# Editing a nanobody against a Flavobacterium lipocalin-like protein

The target was a lipocalin-like domain-containing protein from an unclassified Flavobacterium.

Target sequence: MKKITYFLLALAGCMWAGCSSDDDGNNNNQNADIVGTYRMTAFNSPTAIDYDDDGDSSVNMMTESDCYNNTVMTLNEDGTFTSTYNGVGISSGVSSCASSVNSSGTWTRTGNTIATTTTAGGSGTNSWTWNSSGTTLSRTQANAQYPSINATTGDFEYGTGNVGYTYTLQ

Starting nanobody, numbered sequentially: QVKLEESGGGLVQAGGSLRLSCAASGRISSHFTMGWFRQTPGKERELVAAIRLKNDRLHYADSVKGRFTISRDNAKSTVYLQMNSLKPEDTAVYYCAALSYTSPDEYWGPGTQVTVSS

Here is the predicted structure of the unmutated complex.
Amino acid sequence: MKKITYFLLALAGCMWAGCSSDDDGNNNNQNADIVGTYRMTAFNSPTAIDYDDDGDSSVNMMTESDCYNNTVMTLNEDGTFTSTYNGVGISSGVSSCASSVNSSGTWTRTGNTIATTTTAGGSGTNSWTWNSSGTTLSRTQANAQYPSINATTGDFEYGTGNVGYTYTLQ
Amino acid sequence: QVKLEESGGGLVQAGGSLRLSCAASGRISSHFTMGWFRQTPGKERELVAAIRLKNDRLHYADSVKGRFTISRDNAKSTVYLQMNSLKPEDTAVYYCAALSYTSPDEYWGPGTQVTVSS
Repeated sequence: MKKITYFLLALAGCMWAGCSSDDDGNNNNQNADIVGTYRMTAFNSPTAIDYDDDGDSSVNMMTESDCYNNTVMTLNEDGTFTSTYNGVGISSGVSSCASSVNSSGTWTRTGNTIATTTTAGGSGTNSWTWNSSGTTLSRTQANAQYPSINATTGDFEYGTGNVGYTYTLQ
Repeated sequence: QVKLEESGGGLVQAGGSLRLSCAASGRISSHFTMGWFRQTPGKERELVAAIRLKNDRLHYADSVKGRFTISRDNAKSTVYLQMNSLKPEDTAVYYCAALSYTSPDEYWGPGTQVTVSS
């Protein structure tokens, strides 16, 4: 095991300004609390749904289906992120787990607001609320699709409404 | 591991009937939908008929309603597709599938050819 032991004296000709080194811990002081890997711990639909037909309805679809398991987002110290989304898919009234959606991009922070901008595997910017007490990132998505059951026909179908996401730092 | 095996495909004249069977080689839990998909060359697989094992809820593609009937035996290990009033456009490879809606598990048979001659 080798420790990083290089301490160099200041050299003439190296500008003190503009030497932003990533080899010390100072770059992550303001963001050390939020950098890391998050697992999704809630996917909340607008109404309670008994998707697994066990007699218990829940607004958190993660209690209704394991299809959401291992949904993760990693915020990197360098301002990049990666994401793997797992969930339920519905096609022609038949439900199964959808293929994983992998995406990546960049993130920025203003106080307790984190913005993620997807540049690969998708597009757009999402706004997250940081909660330090639970170490969570959360957001609400308006007019989003969510898996549901048609009350009249009993068929699997997408509903549309406000959905909530909660990701918890691991 | 569950394996699905289709039988009953073949050549039939337009207006005729065929009955497909799909046997499962293991237990399939009640959180599965079993059914039939079909595929013609150059197109994606499309749903034909499905039965949700938990409650026997049925779903049919609009193109087969009134002509095809999906059913299963009491042991829930075999699913059938009765295909009546067959048309040349029903010609496809028919796949049996078992798809979980609560987990990543899915199973597909190797497919059986159905050919409807005019």

All structures and binding outcomes here were computed, not measured.

## Design 1: H31P, L58H, H59N

H31P in CDR1, with L58H and H59N in CDR2, was expected to enhance affinity, and this design became the current lead. Pro31 gave up histidine's hydrogen bond to the target's Asp52 backbone, position 58 still had no lasting contact, and Asn59 kept the packing against target Gly93. A backbone hydrogen bond to target Ser65 passed from binder Tyr101 to Thr102. These contacts did not explain the gain.

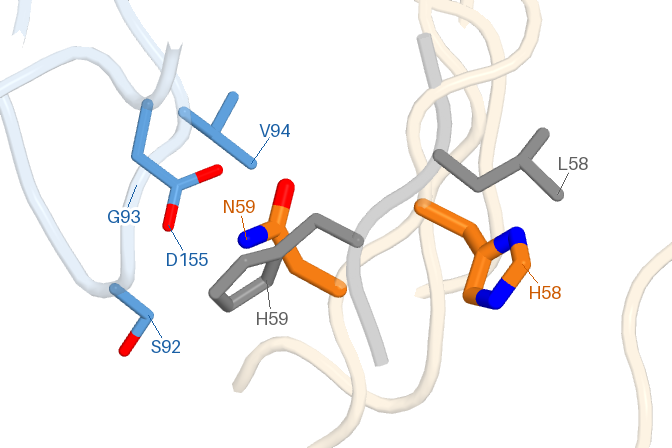
H59N and L58H near target Ser92, Gly93, Val94 and Asp155, with old side chains gray, new ones orange and target residues blue. Each close-up shows one of several predicted models, with close polar atoms joined by dashes; the text goes by what most predictions agree on, which may be fewer bonds.

## Design 2: A50F, R57G, S103A

With A50F and R57G in CDR2 and S103A in CDR3, predicted binding was much weaker than the current lead's. Phe50 packed against target Gly93 and Val94, while binder Asn59 lost Gly93, perhaps through crowding. Gly57 surrendered arginine's hold on target Thr153 and Gly154, another plausible cost. Ala103, like serine, only grazed the target.

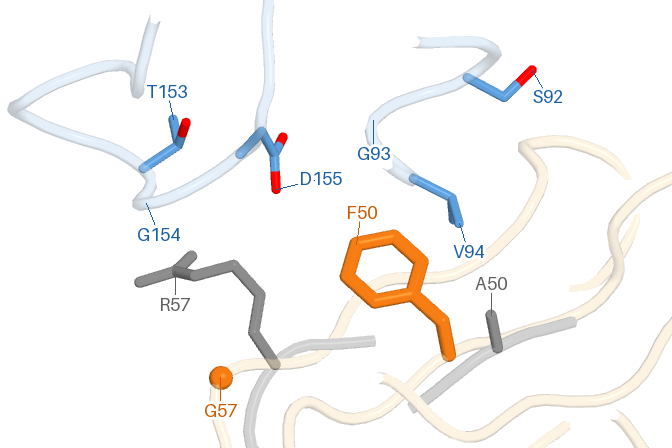
A50F and R57G near target Gly93, Val94, Thr153 and Gly154.

## Design 3: K54N, T102Y, P104V

Combining K54N in CDR2 with T102Y and P104V in CDR3 gave a far poorer predicted binder. Asn54 hydrogen-bonded to target Asp53, Tyr102 added packing against target Glu64, Ser65 and Asp66, and Val104 stayed on target Cys97. The added contacts may have been outweighed by losing a positive charge beside an acidic loop, or proline's rigidity.

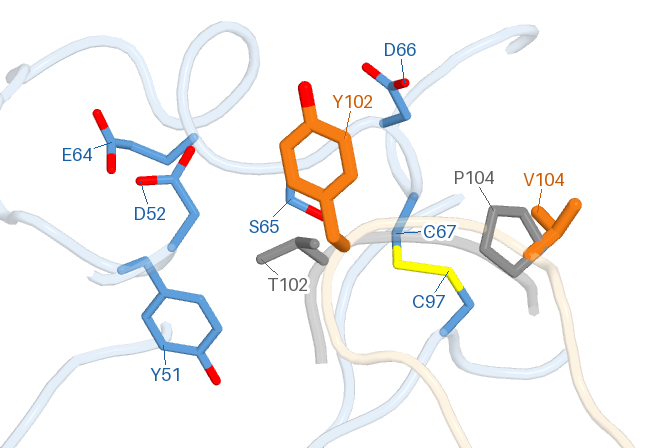
T102Y and P104V near target Asp52, Glu64, Ser65, Asp66 and Cys97.

## Design 4: Y101R, S103V, P104A

The CDR3 edits Y101R, S103V and P104A were expected to reduce affinity. Arg101 kept tyrosine's packing on target Ser95 and Phe156 and added hydrogen bonds to Tyr51 and Ser65. Val103 remained peripheral, but Ala104 retained little of proline's contact with target Cys97, possibly loosening the loop. Binder Asn59 and Thr102 also lost contacts.

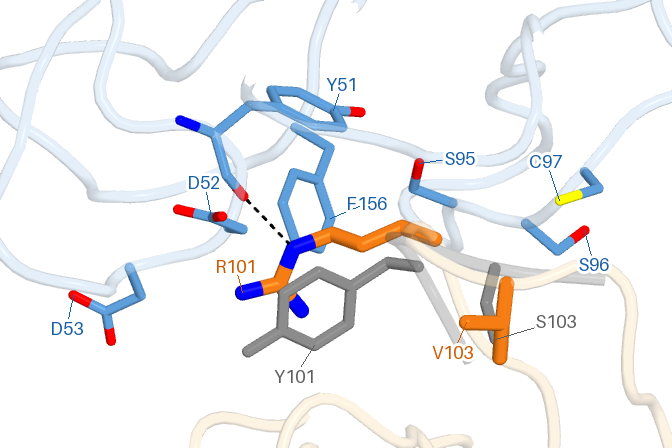
Y101R and S103V near target Tyr51, Ser95, Cys97 and Phe156.

## Design 5: A50L, S103Y

A50L in CDR2 and S103Y in CDR3 were together predicted to be severely damaging. No reliable binding arrangement emerged. Ala50 had lightly brushed target Val94, and Ser103 had skimmed target Asp66, Cys67 and Cys97. Such light contact need not mean there is room for a larger side chain.

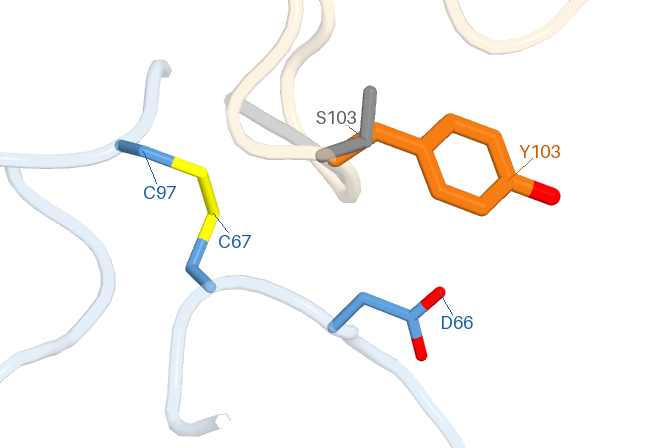
S103Y near target Asp66, Cys67 and Cys97.

## Design 6: R52V, N59Y

The design carrying R52V and N59Y in CDR2 was far inferior by the score. Val52 still packed against target Phe156 but could not replace arginine's hydrogen bond to the Gly154 backbone. Tyr59 kept target Gly93 and gained a hydrogen bond to Asp155, which suggested that the new bond was insufficient compensation or that the ring fitted poorly.

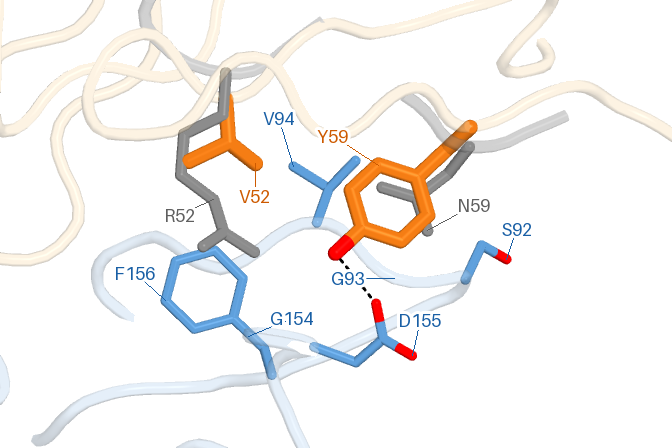
N59Y and R52V near target Gly93, Gly154, Asp155 and Phe156.

## Design 7: L99F, E106D

Predicted binding was weaker with L99F and E106D in CDR3. Phe99 packed against target Val94 and Ser96, which leucine had only brushed, while the shorter Asp106 lost glutamate's faint contact with target Lys3. So small a loss did not clearly account for the result.

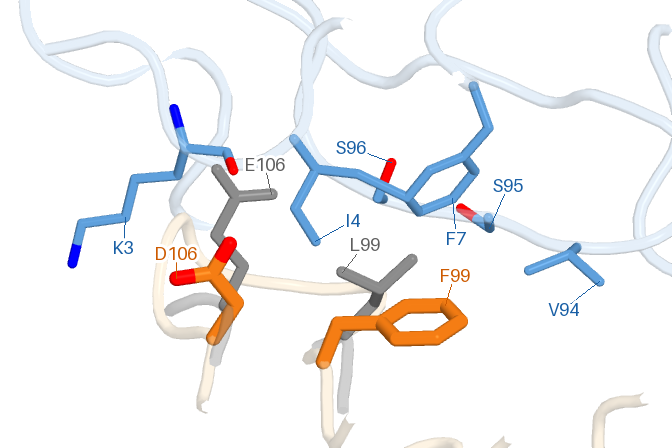
L99F and E106D near target Lys3, Val94 and Ser96.

## Design 8: R57N, E106Q

R57N in CDR2 and E106Q in CDR3 were predicted to be tolerated, ranking about level with the current lead, which stayed in place. Asn57 preserved the hydrogen bond to the target's Thr153 backbone and traded arginine's packing for a hydrogen bond to Asp155. Gln106 merely skimmed target Ser96 and Cys97. A neutral polar side chain apparently sufficed at position 57.

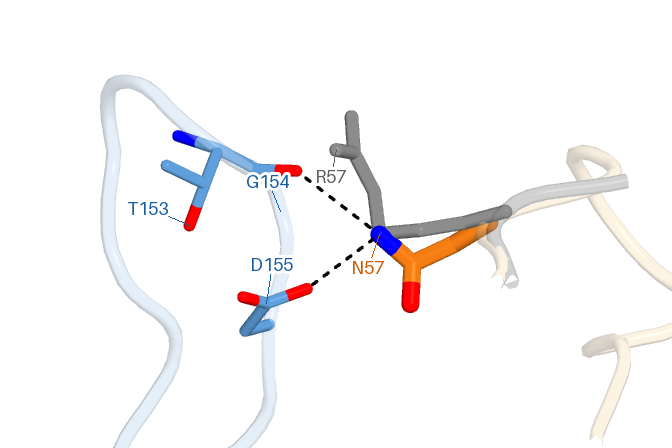
R57N near target Thr153, Gly154 and Asp155.

## Design 9: L99G, Y101F

Introducing L99G and Y101F into CDR3 was expected to reduce affinity sharply. The complex could not be modelled with confidence. Leu99 had lain near target Val94 and Ser96, and Tyr101 against Ser95 and Phe156. Glycine may have made the loop too flexible, although the loss of tyrosine's hydroxyl could also have mattered.

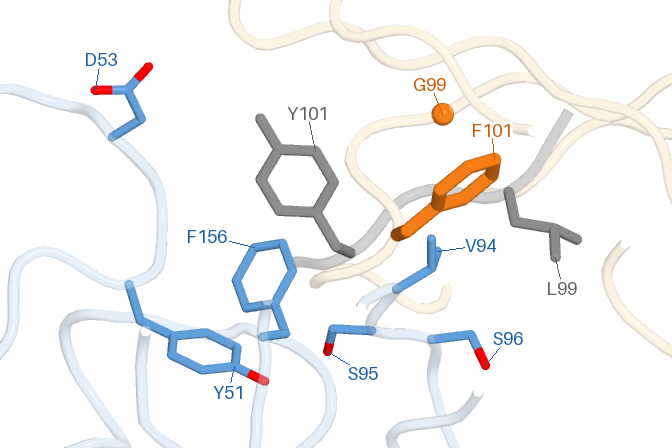
Y101F and L99G near target Val94, Ser95, Ser96 and Phe156.

## Design 10: T33L, N59H, Y101W

T33L in CDR1, N59H in CDR2 and Y101W in CDR3 made a much poorer predicted binder. Its placement on the target was uncertain. All three edits enlarged side chains facing the target's stretch from Gly93 to Ser95, so crowding was conceivable. Histidine at 59 had been accommodated in the starting nanobody, making it an unlikely sole cause.

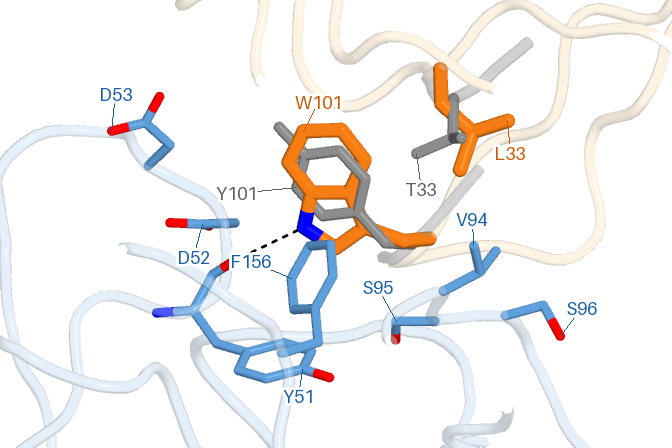
Y101W and T33L near target Val94, Ser95 and Phe156.

## Design 11: R52Y, N59Q, S103I

With R52Y and N59Q in CDR2 and S103I in CDR3, predicted binding was far weaker. No dependable model of the complex resulted. The edits removed the arginine that had engaged target Gly154 and Phe156, lengthened the side chain beside target Gly93 and added bulk near target Cys67 and Cys97. Any of these could have disturbed the fit.

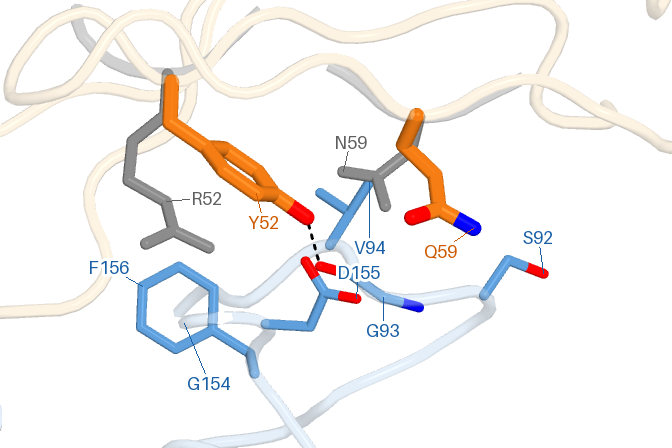
R52Y and N59Q near target Gly93, Gly154 and Phe156.

## Design 12: T33S, T102N, P104Q

T33S in CDR1, with T102N and P104Q in CDR3, was predicted to be highly damaging. Ser33 lost a faint contact with target Val94. Asn102 kept the backbone pairing with target Asp66 but lost the hydrogen bond to Ser65, and Gln104 still met target Cys97. These modest changes hardly explained the drop, though threonine and proline may have helped shape the loop.

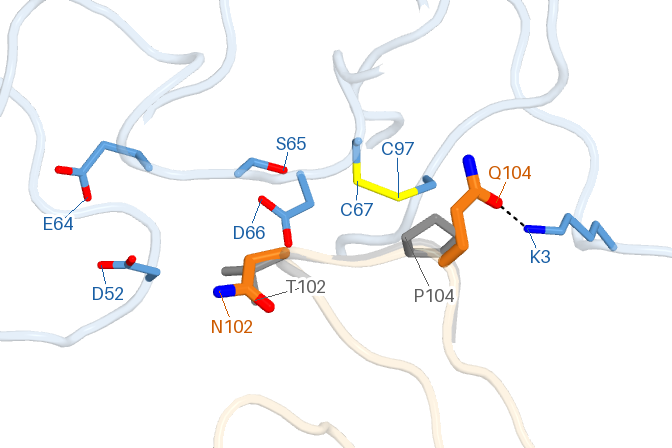
T102N and P104Q near target Asp52, Ser65, Asp66 and Cys97.

## Design 13: R57K, Y101N

R57K in CDR2 and Y101N in CDR3 yielded a better predicted binder, which became the current lead. Lys57 kept the hydrogen bond to the target's Thr153 backbone and formed a salt bridge with Asp155. Asn101 retained target Ser95 and Phe156, packed against and hydrogen-bonded to Tyr51, and took over the Ser65 bond from binder Thr102.

Elsewhere, binder Lys54 formed a salt bridge with target Asp53, and binder Asn59 engaged target Ser92 and Val94. Arg101 had made the same contacts as Asn101 in design 4, so the gain may have depended on asparagine's compactness or on the new charge pairs.

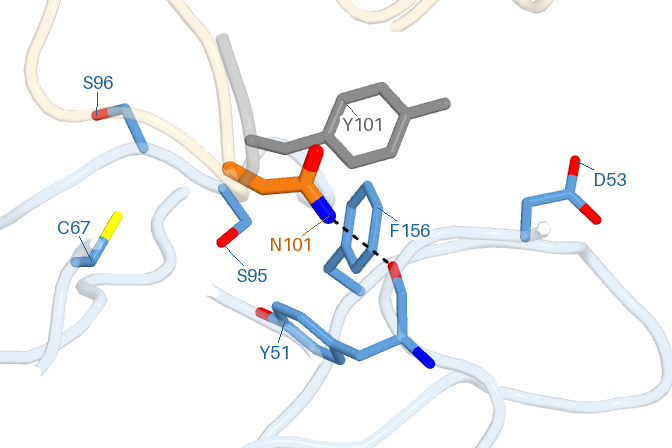
Y101N near target Tyr51, Ser95 and Phe156.

## Design 14: R52S, L99I, S103G

R52S in CDR2, with L99I and S103G in CDR3, proved far inferior to the current lead by the score. Ser52 lost target Gly154 and Phe156, Ile99 moved from target Ser96 to Val94, and Gly103 remained marginal. The nanobody shifted, gaining CDR1 contacts but breaking its Lys54 salt bridge to target Asp53. Binder Arg52 may have been anchoring its orientation.

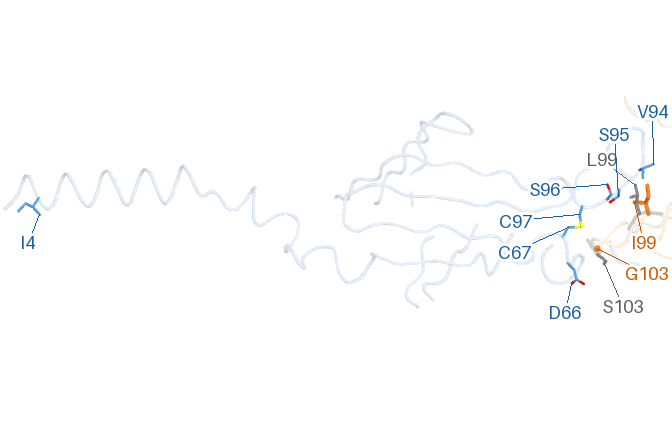
L99I and S103G near target Cys67, Val94, Ser96 and Cys97.

## Design 15: K57H, T102Q

K57H in CDR2 and T102Q in CDR3 were expected to reduce affinity. His57 replaced the salt bridge to target Asp155 with a hydrogen bond and lost Thr153. Gln102 added a hydrogen bond to the target's Glu64 backbone, but binder Lys54 lost its salt bridge, and Asn59 and Asn101 lost bonds to target Ser92 and Tyr51. The thinner polar network probably outweighed the additions.

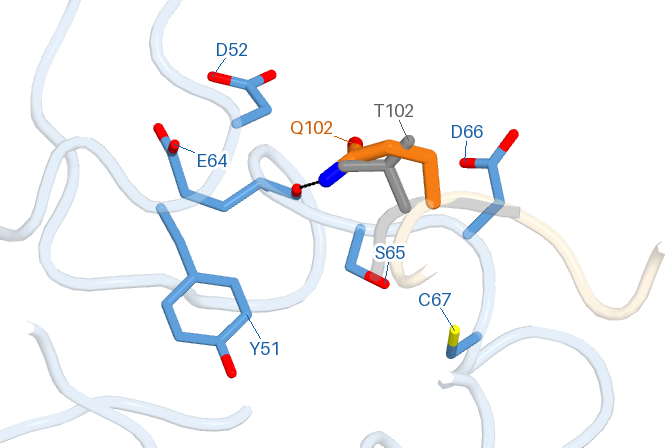
T102Q near target Asp52, Glu64 and Asp66.

## What the target wants from a binder

Design 13 was the best predicted binder overall, carrying H31P, R57K, L58H, H59N and Y101N in a confidently modelled interface.

Final sequence: QVKLEESGGGLVQAGGSLRLSCAASGRISSPFTMGWFRQTPGKERELVAAIRLKNDKHNYADSVKGRFTISRDNAKSTVYLQMNSLKPEDTAVYYCAALSNTSPDEYWGPGTQVTVSS

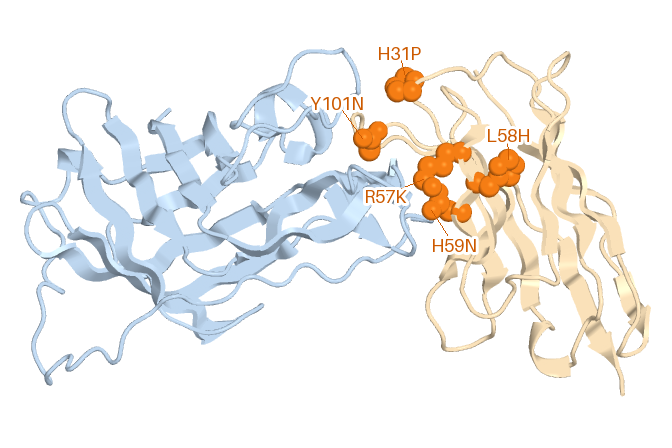
The whole final complex, with the target pale blue, the binder pale orange and side chains that differ from the start as orange spheres.

The predictions favored basic and polar CDR2 side chains against this acidic surface. Binder Arg52 held target Gly154 and Phe156, while Lys54 and Lys57 paired with target Asp53 and Asp155. Binder Asn59 hydrogen-bonded to target Ser92 and Asp155.

In CDR3, they favored a compact polar Asn101 among target Tyr51, Ser95 and Phe156. Binder Ser100 and Thr102 paired backbones with target Cys97 and Asp66, supported by packing from binder Leu99 and Pro104. The framework's Phe37, Arg45 and Trp108 gathered around target Ile4, and its Leu47 covered target Val94.

Because edits always came in groups, these preferences remained inferences. The predictions argued against replacing binder Arg52, Leu99, Thr102, Ser103 or Pro104, and against adding bulk at positions 33, 50, 59 or 101. Extra contacts alone were a poor guide to predicted affinity.